Scientist: A phenylalanine lies on a long helix of our target, the cell division protein ZapA from Thiothrix lacustris, facing a 94-residue minibinder.

The target sequence is: MNPTINTPEMQAIQEYRAQSSLMFDLKELYALVNVCRLALANQGQDETDTTSAVLMLTATRLFDLCEQQEVREKALELAAYPHLAEEVQS

The starting binder is: MSKKESLKEAKKLRKKAKKLLKKAEELGLEEKLINNIKNVIELIEMAEEIVKADNPAVSEEEIEDMVENVRELVEQLEKMFPPEKFIKEEEENN

How do they meet?

Colleague: That phenylalanine is the target's Phe24, and the binder's second and third helices close around it. Farther along, they cover the target's Leu32, Val35 and Leu38, while the loop between them reaches its Ala41 and Asn42. All the structures and binding changes here come from computation, not measurement.

Scientist: Each step edits the working design, the best binder so far. Quick check on Asn39Gly + Asn69Gln: gain, loss, or wash?

Colleague: A predicted gain, so both edits enter the working design. In the third helix, Asn69 rested against the target's Tyr30 and Ala31. The longer glutamine keeps Tyr30 and reaches the target's Asn34 with a hydrogen bond. Gly39, in the second helix, gives up only a marginal contact. The new bond may be the reason, but the edits came together.

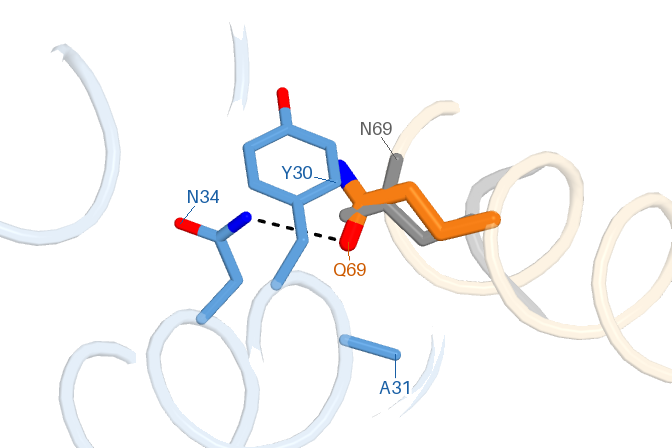
Asn69Gln beside the target's Tyr30, Ala31 and Asn34, with the old side chain gray, the new one orange and target residues blue. The close-ups each come from a single predicted structure, whose polar contacts are dashed; some don't hold up in repeat predictions, and the text doesn't count them.

Scientist: Does Leu43Met + Lys79Glu make the binder less effective?

Colleague: Yes, it is predicted to be less effective, and we drop it. Met43, in the second helix, keeps leucine's contacts with the target's Ala31, Leu32 and Val35 and adds Glu28. Reversing the charge at 79, in the third helix, removes a salt bridge to the target's Glu73. That is a plausible cost, though some neighboring packing disappears too.

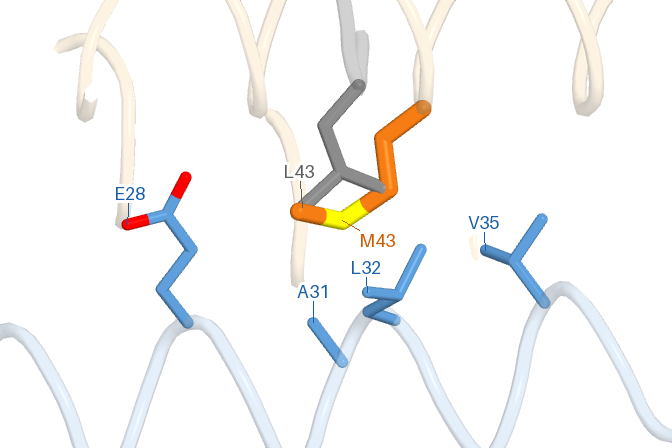
Leu43Met with the target's Glu28, Ala31, Leu32 and Val35.

Scientist: Would Leu73Ser + Pro83Arg help or hurt?

Colleague: Hurt badly, by the prediction. The binder's Leu73 nestles among the target's Phe24, Lys27 and Glu28, which the small, polar serine only grazes. Farther along the third helix, Arg83 gains a salt bridge to the target's Glu77 and contact with its Tyr81. I suspect those cannot repay the lost hydrophobic packing.

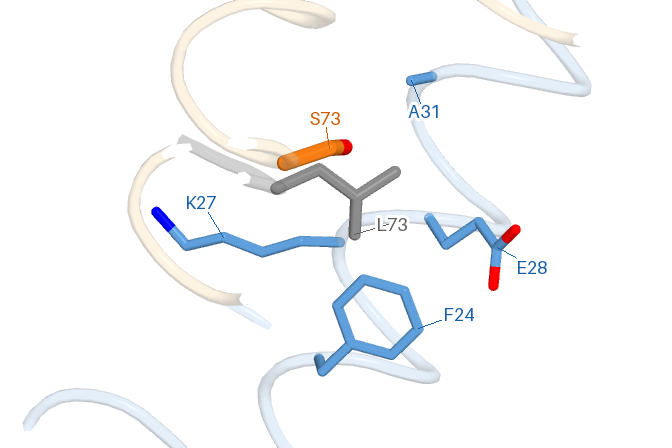
Leu73Ser with the target's Phe24, Lys27, Glu28 and Ala31.

Scientist: Does Glu62Val give the target a stronger partner?

Colleague: No, a far weaker one in the prediction, with no reliable placement of the binder. Glu62, early in the third helix, lies against the target's Leu38. Valine is greasier, but also shorter, branched near the backbone and less suited to a helix. Any of those could matter.

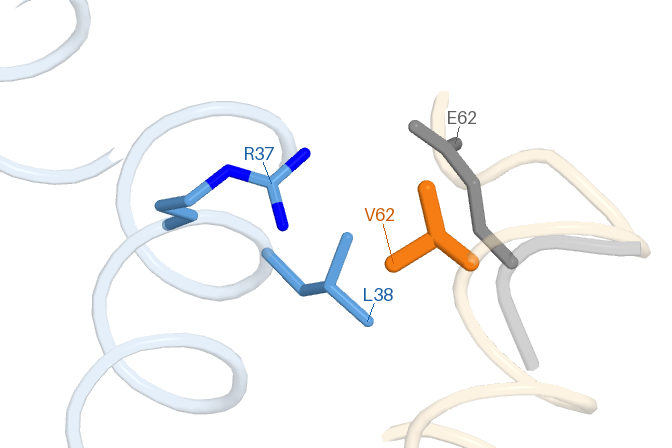
Glu62Val, laid onto the earlier design's pose, near the target's Arg37 and Leu38.

Scientist: Briefly, what is the expected effect of Phe86Leu?

Colleague: Essentially none is expected, so Phe86 stays. Neither side chain holds a lasting contact with the target from this late part of the third helix.

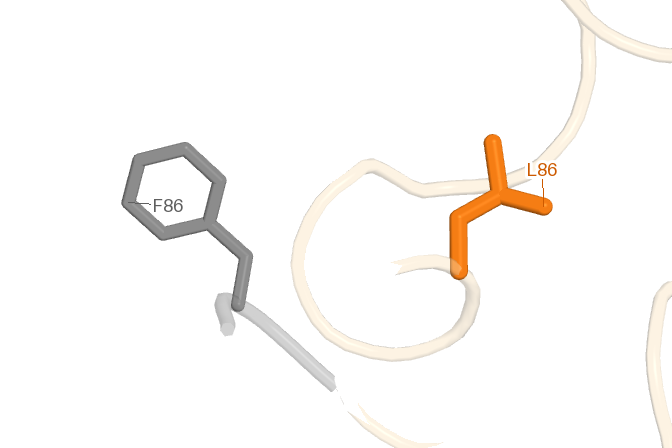
Phe86Leu, with the old binder laid onto the new pose and no target residue close enough to draw.

Scientist: Does Ala57Asn + Gln76Arg impair binding?

Colleague: No, it improves predicted binding, and both edits are kept. In the loop, Ala57 only brushed the target's Ala41, whereas asparagine sits against it and hydrogen-bonds to its backbone. In the third helix, Arg76 gives up glutamine's hydrogen bonds, including those to the target's Ser20 backbone and Lys27, for a salt bridge to its Glu73. It still lies along the target's Met23, Phe24 and Lys27, although the binder's Lys79 loses its own bridge to Glu73. Either edit could be responsible.

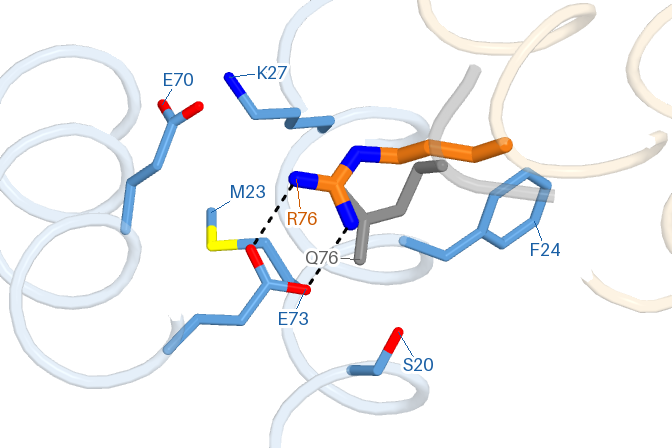
Gln76Arg with the target's Ser20, Met23, Phe24, Lys27, Glu70 and Glu73.

Scientist: Met66Glu + Glu72Gly, then: gain, loss, or wash?

Colleague: A computed wash, so neither is adopted. Both lie in the third helix. Glu66 keeps methionine's contacts with the target's Val35 and Leu38, presumably through its carbon stem, and adds Asn34. Gly72 loses a salt bridge to the target's Lys27 but also removes a negative charge near its Glu70, and those effects may cancel.

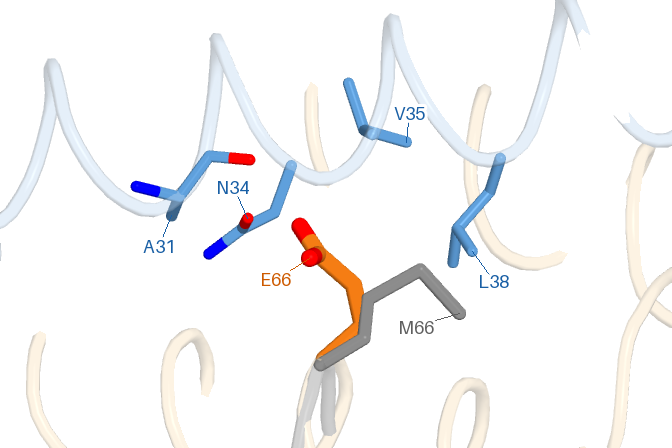
Met66Glu with the target's Ala31, Asn34, Val35 and Leu38.

Scientist: Is the binder less effective with Ile50Val + Gln69Asp?

Colleague: Yes, the prediction is weaker. In the second helix, Val50 still touches the target's Leu38 and Ala39 but no longer reaches Val35. Asp69 keeps the target's Tyr30 and loses the hydrogen bond to its Asn34. Both side chains got shorter, and I cannot divide the blame.

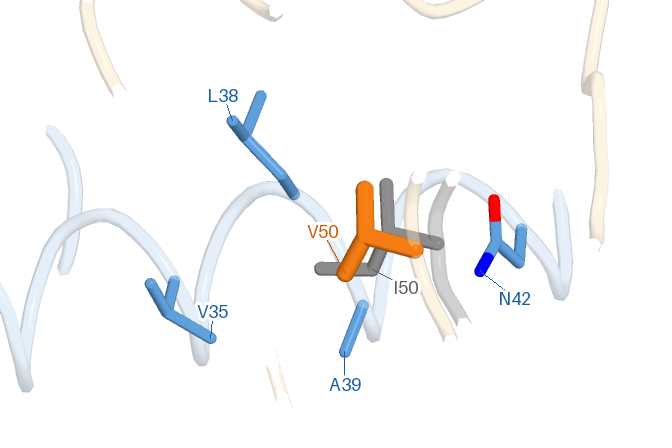
Ile50Val with the target's Val35, Leu38, Ala39 and Asn42.

Scientist: Would Gln69Met + Leu73Tyr help or hurt the interaction?

Colleague: Hurt severely: the model no longer settles on a credible complex. Methionine cannot replace Gln69's hydrogen bond to the target's Asn34, and tyrosine may be too bulky for leucine's spot beside the target's Phe24. Without a trustworthy structure, both explanations are guesses.

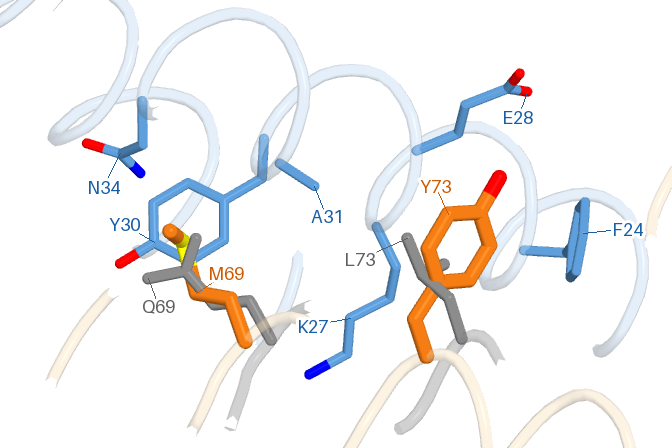
Leu73Tyr + Gln69Met with the target's Phe24, Lys27, Glu28, Tyr30, Ala31 and Asn34.

Scientist: Could you check whether Pro83Ile makes a stronger partner?

Colleague: Yes, a stronger one as modelled, and it joins the working design. Proline had no lasting contact, while isoleucine lies against the target's Tyr16. Nearby, the binder's Arg76 gains a salt bridge to the target's Glu70, and Lys79 one to the target's Glu77. The new hydrophobic contact probably helps, and removing proline may also steady the third helix.

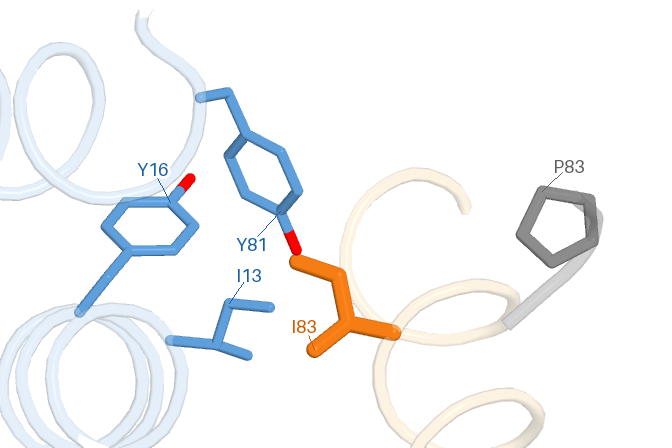
Pro83Ile, with the old binder laid onto the new pose, near the target's Ile13, Tyr16 and Tyr81.

Scientist: What effect should we expect from Glu62Gln + Glu91Ile?

Colleague: No real effect is expected, and we leave both out. Gln62 rests on the target's Leu38 just as glutamate did. Given the valine result, shape seems to matter more here than charge. Near the binder's end, Ile91 loses only a faint touch on the target's Asn2.

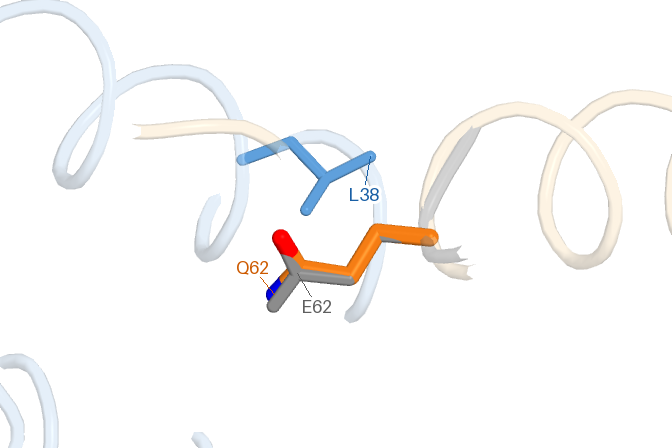
Glu62Gln beside the target's Leu38.

Scientist: Does Glu72Gln + Arg76Ala impair binding?

Colleague: Yes, predicted binding is impaired. Gln72 loses the salt bridge to the target's Lys27, and Ala76 loses those to the target's Glu70 and Glu73, along with packing against Lys27. Since Glu72 was removed earlier without net harm, Arg76 is the likelier loss, though neither was changed alone.

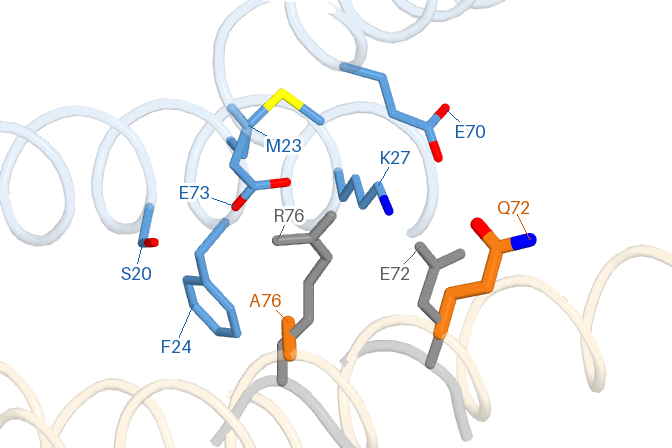
Arg76Ala + Glu72Gln with the target's Ser20, Met23, Phe24, Lys27, Glu70 and Glu73.

Scientist: Gain, loss, or wash for Glu62Asp + Leu77Pro?

Colleague: A large predicted loss, and the binder shifts on the target. The shorter Asp62 no longer holds the target's Leu38, and Pro77 gives up leucine's contact with its Phe24. Proline also lacks the backbone hydrogen a helix needs, so it may distort the third helix in mid-interface.

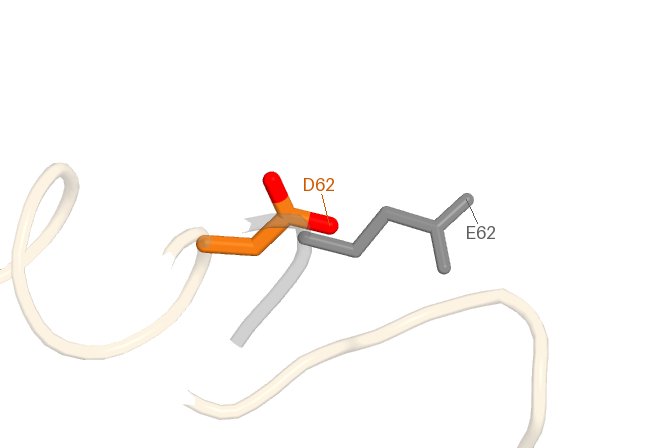
Glu62Asp, with the old binder laid onto the new pose and no target residue close enough to draw.

Scientist: Does Met46Leu + Glu91Ala make it less effective?

Colleague: No, it is predicted to be about equally effective, so the working design stands. In the second helix, Leu46 only skims the target's Val35, where methionine made firmer contact, but it remains hydrophobic. Ala91 grazes the target's Asn2, as glutamate did.

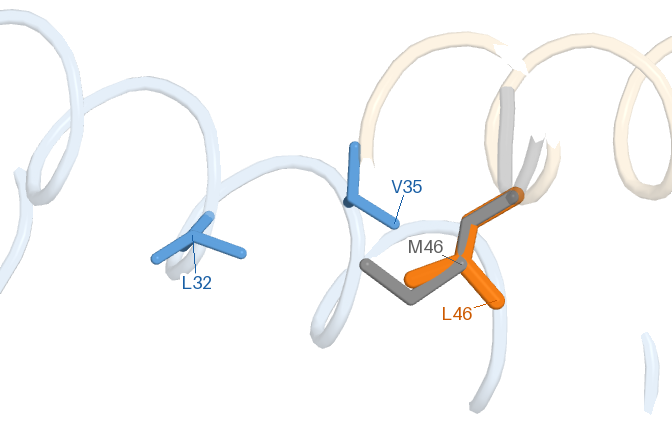
Met46Leu with the target's Leu32 and Val35.

Scientist: Would Asn36Trp + Leu73Lys help or hurt?

Colleague: Hurt greatly, with no dependable binding arrangement predicted. Asn36, in the second helix, and Leu73 both touch the target's Phe24. Tryptophan could crowd that ring, while lysine would put a charge into a hydrophobic contact, next to the target's positive Lys27. Either might be enough.

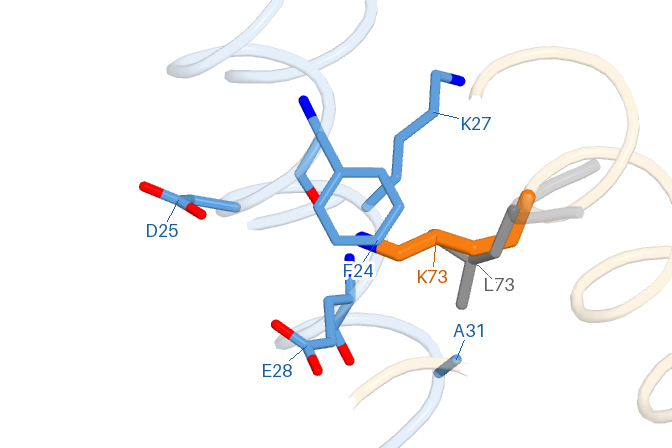
Leu73Lys, laid onto the earlier design's pose, with the target's Phe24, Asp25, Lys27, Glu28 and Ala31.

Scientist: Does Ile87Leu give the target a stronger partner?

Colleague: No, an equivalent one by the prediction, so Ile87 remains. Late in the third helix, leucine keeps the contact with the target's Arg17 and adds Gln14. An extra touch at this edge apparently counts for little.

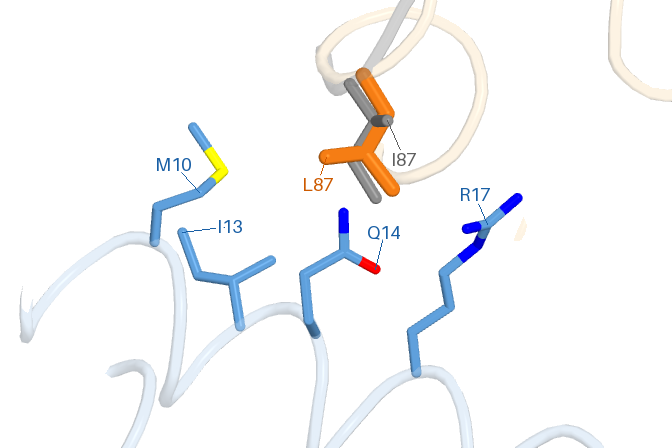
Ile87Leu with the target's Met10, Ile13, Gln14 and Arg17.

Scientist: In short, what is expected from Glu91Lys?

Colleague: No appreciable change is expected, and Glu91 stays. Lysine trades a glancing contact with the target's Asn2 for a position near its positive Arg17. That could repel, but the binder's end is probably exposed and mobile enough to tolerate it.

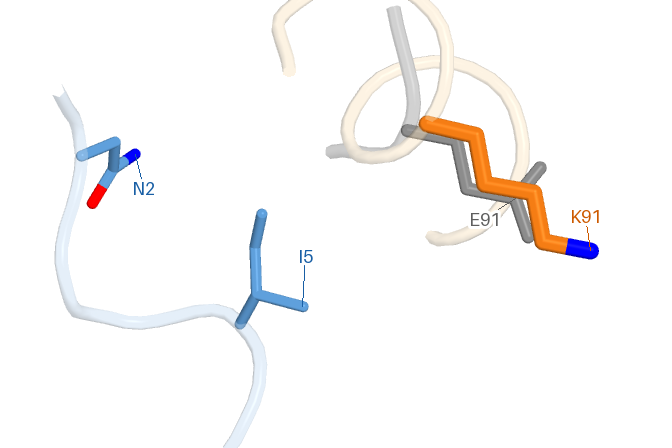
Glu91Lys with the target's Asn2 and Ile5.

Scientist: Does Met46Val + Leu73Met impair binding?

Colleague: Yes, modelled binding is impaired. Val46 still meets the target's Val35, and Met73 still meets its Phe24, Lys27 and Glu28. The binder's Leu43 loses the target's Ala31, but otherwise the contacts do not explain the drop. Flexible methionine may simply fit less snugly than leucine.

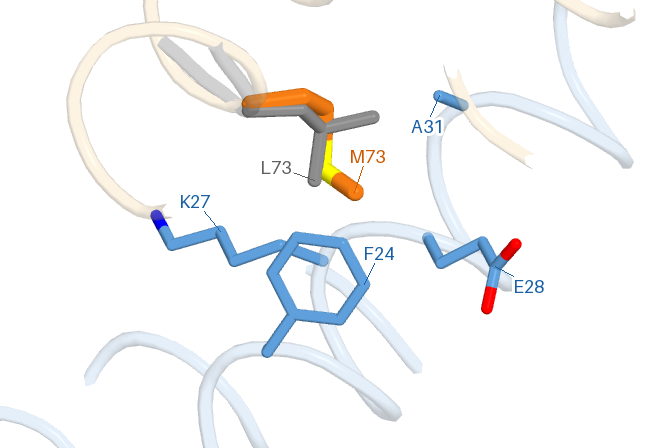
Leu73Met with the target's Phe24, Lys27, Glu28 and Ala31.

Scientist: And Met46Lys: gain, loss, or wash?

Colleague: A predicted loss, so Met46 stays. Lysine hardly reaches the target's Val35, but that was also true of the tolerated leucine. The likelier problem is a charge beside the target's hydrophobic patch.

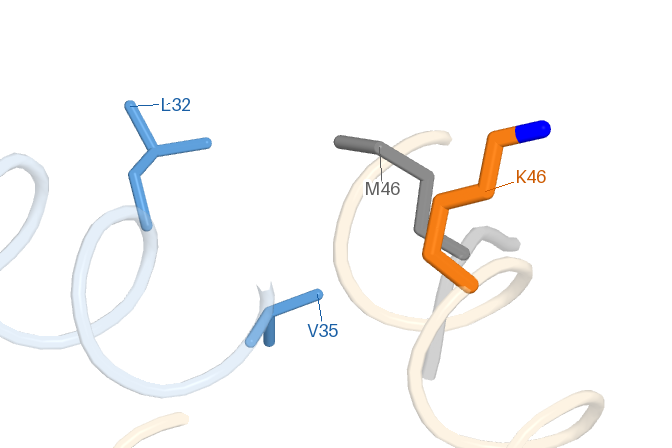
Met46Lys with the target's Leu32 and Val35.

Scientist: Which design comes out best overall?

Colleague: The one carrying Asn39Gly + Ala57Asn + Asn69Gln + Gln76Arg + Pro83Ile. It is predicted to bind far better than the starting binder, with a confidently modelled interface.

Its sequence is: MSKKESLKEAKKLRKKAKKLLKKAEELGLEEKLINNIKGVIELIEMAEEIVKADNPNVSEEEIEDMVEQVRELVERLEKMFPIEKFIKEEEENN

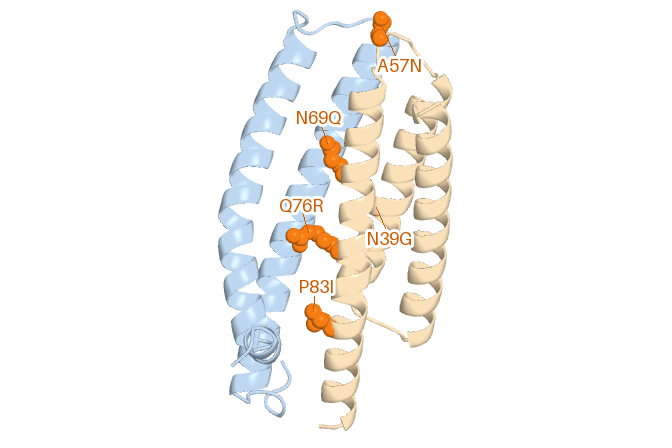
The whole final complex, with the target pale blue, the binder pale orange and side chains that differ from the start as orange spheres.

Scientist: So what does this target want from a binder?

Colleague: The predictions favor hydrophobic cover for two patches. Around the target's Phe24, that means the binder's Val40, Leu73 and Leu77, with Asn36 alongside. Every variant replacing Leu73 fared worse, though each carried a second edit. Along the target's Leu32, Val35 and Leu38, they favor Leu43, Ile50, methionine or leucine at 46, and a long, unbranched side chain such as glutamate or glutamine at 62. Isoleucine at 83 extends the cover to the target's Tyr16.

Around those patches, the favored designs carry polar side chains with enough reach: Gln69 for the target's Asn34, Asn57 for its Ala41 backbone, and Arg76 and Lys79 for its acidic Glu70, Glu73 and Glu77. The evidence for each comes from paired edits.

The predictions argue against lysine at 46 and valine at 62 and, less directly, against shortening side chains that make contact, adding bulk or charge beside the target's Phe24, or putting proline in the third helix. The edits tried at binder positions 86, 87 and 91 make little predicted difference.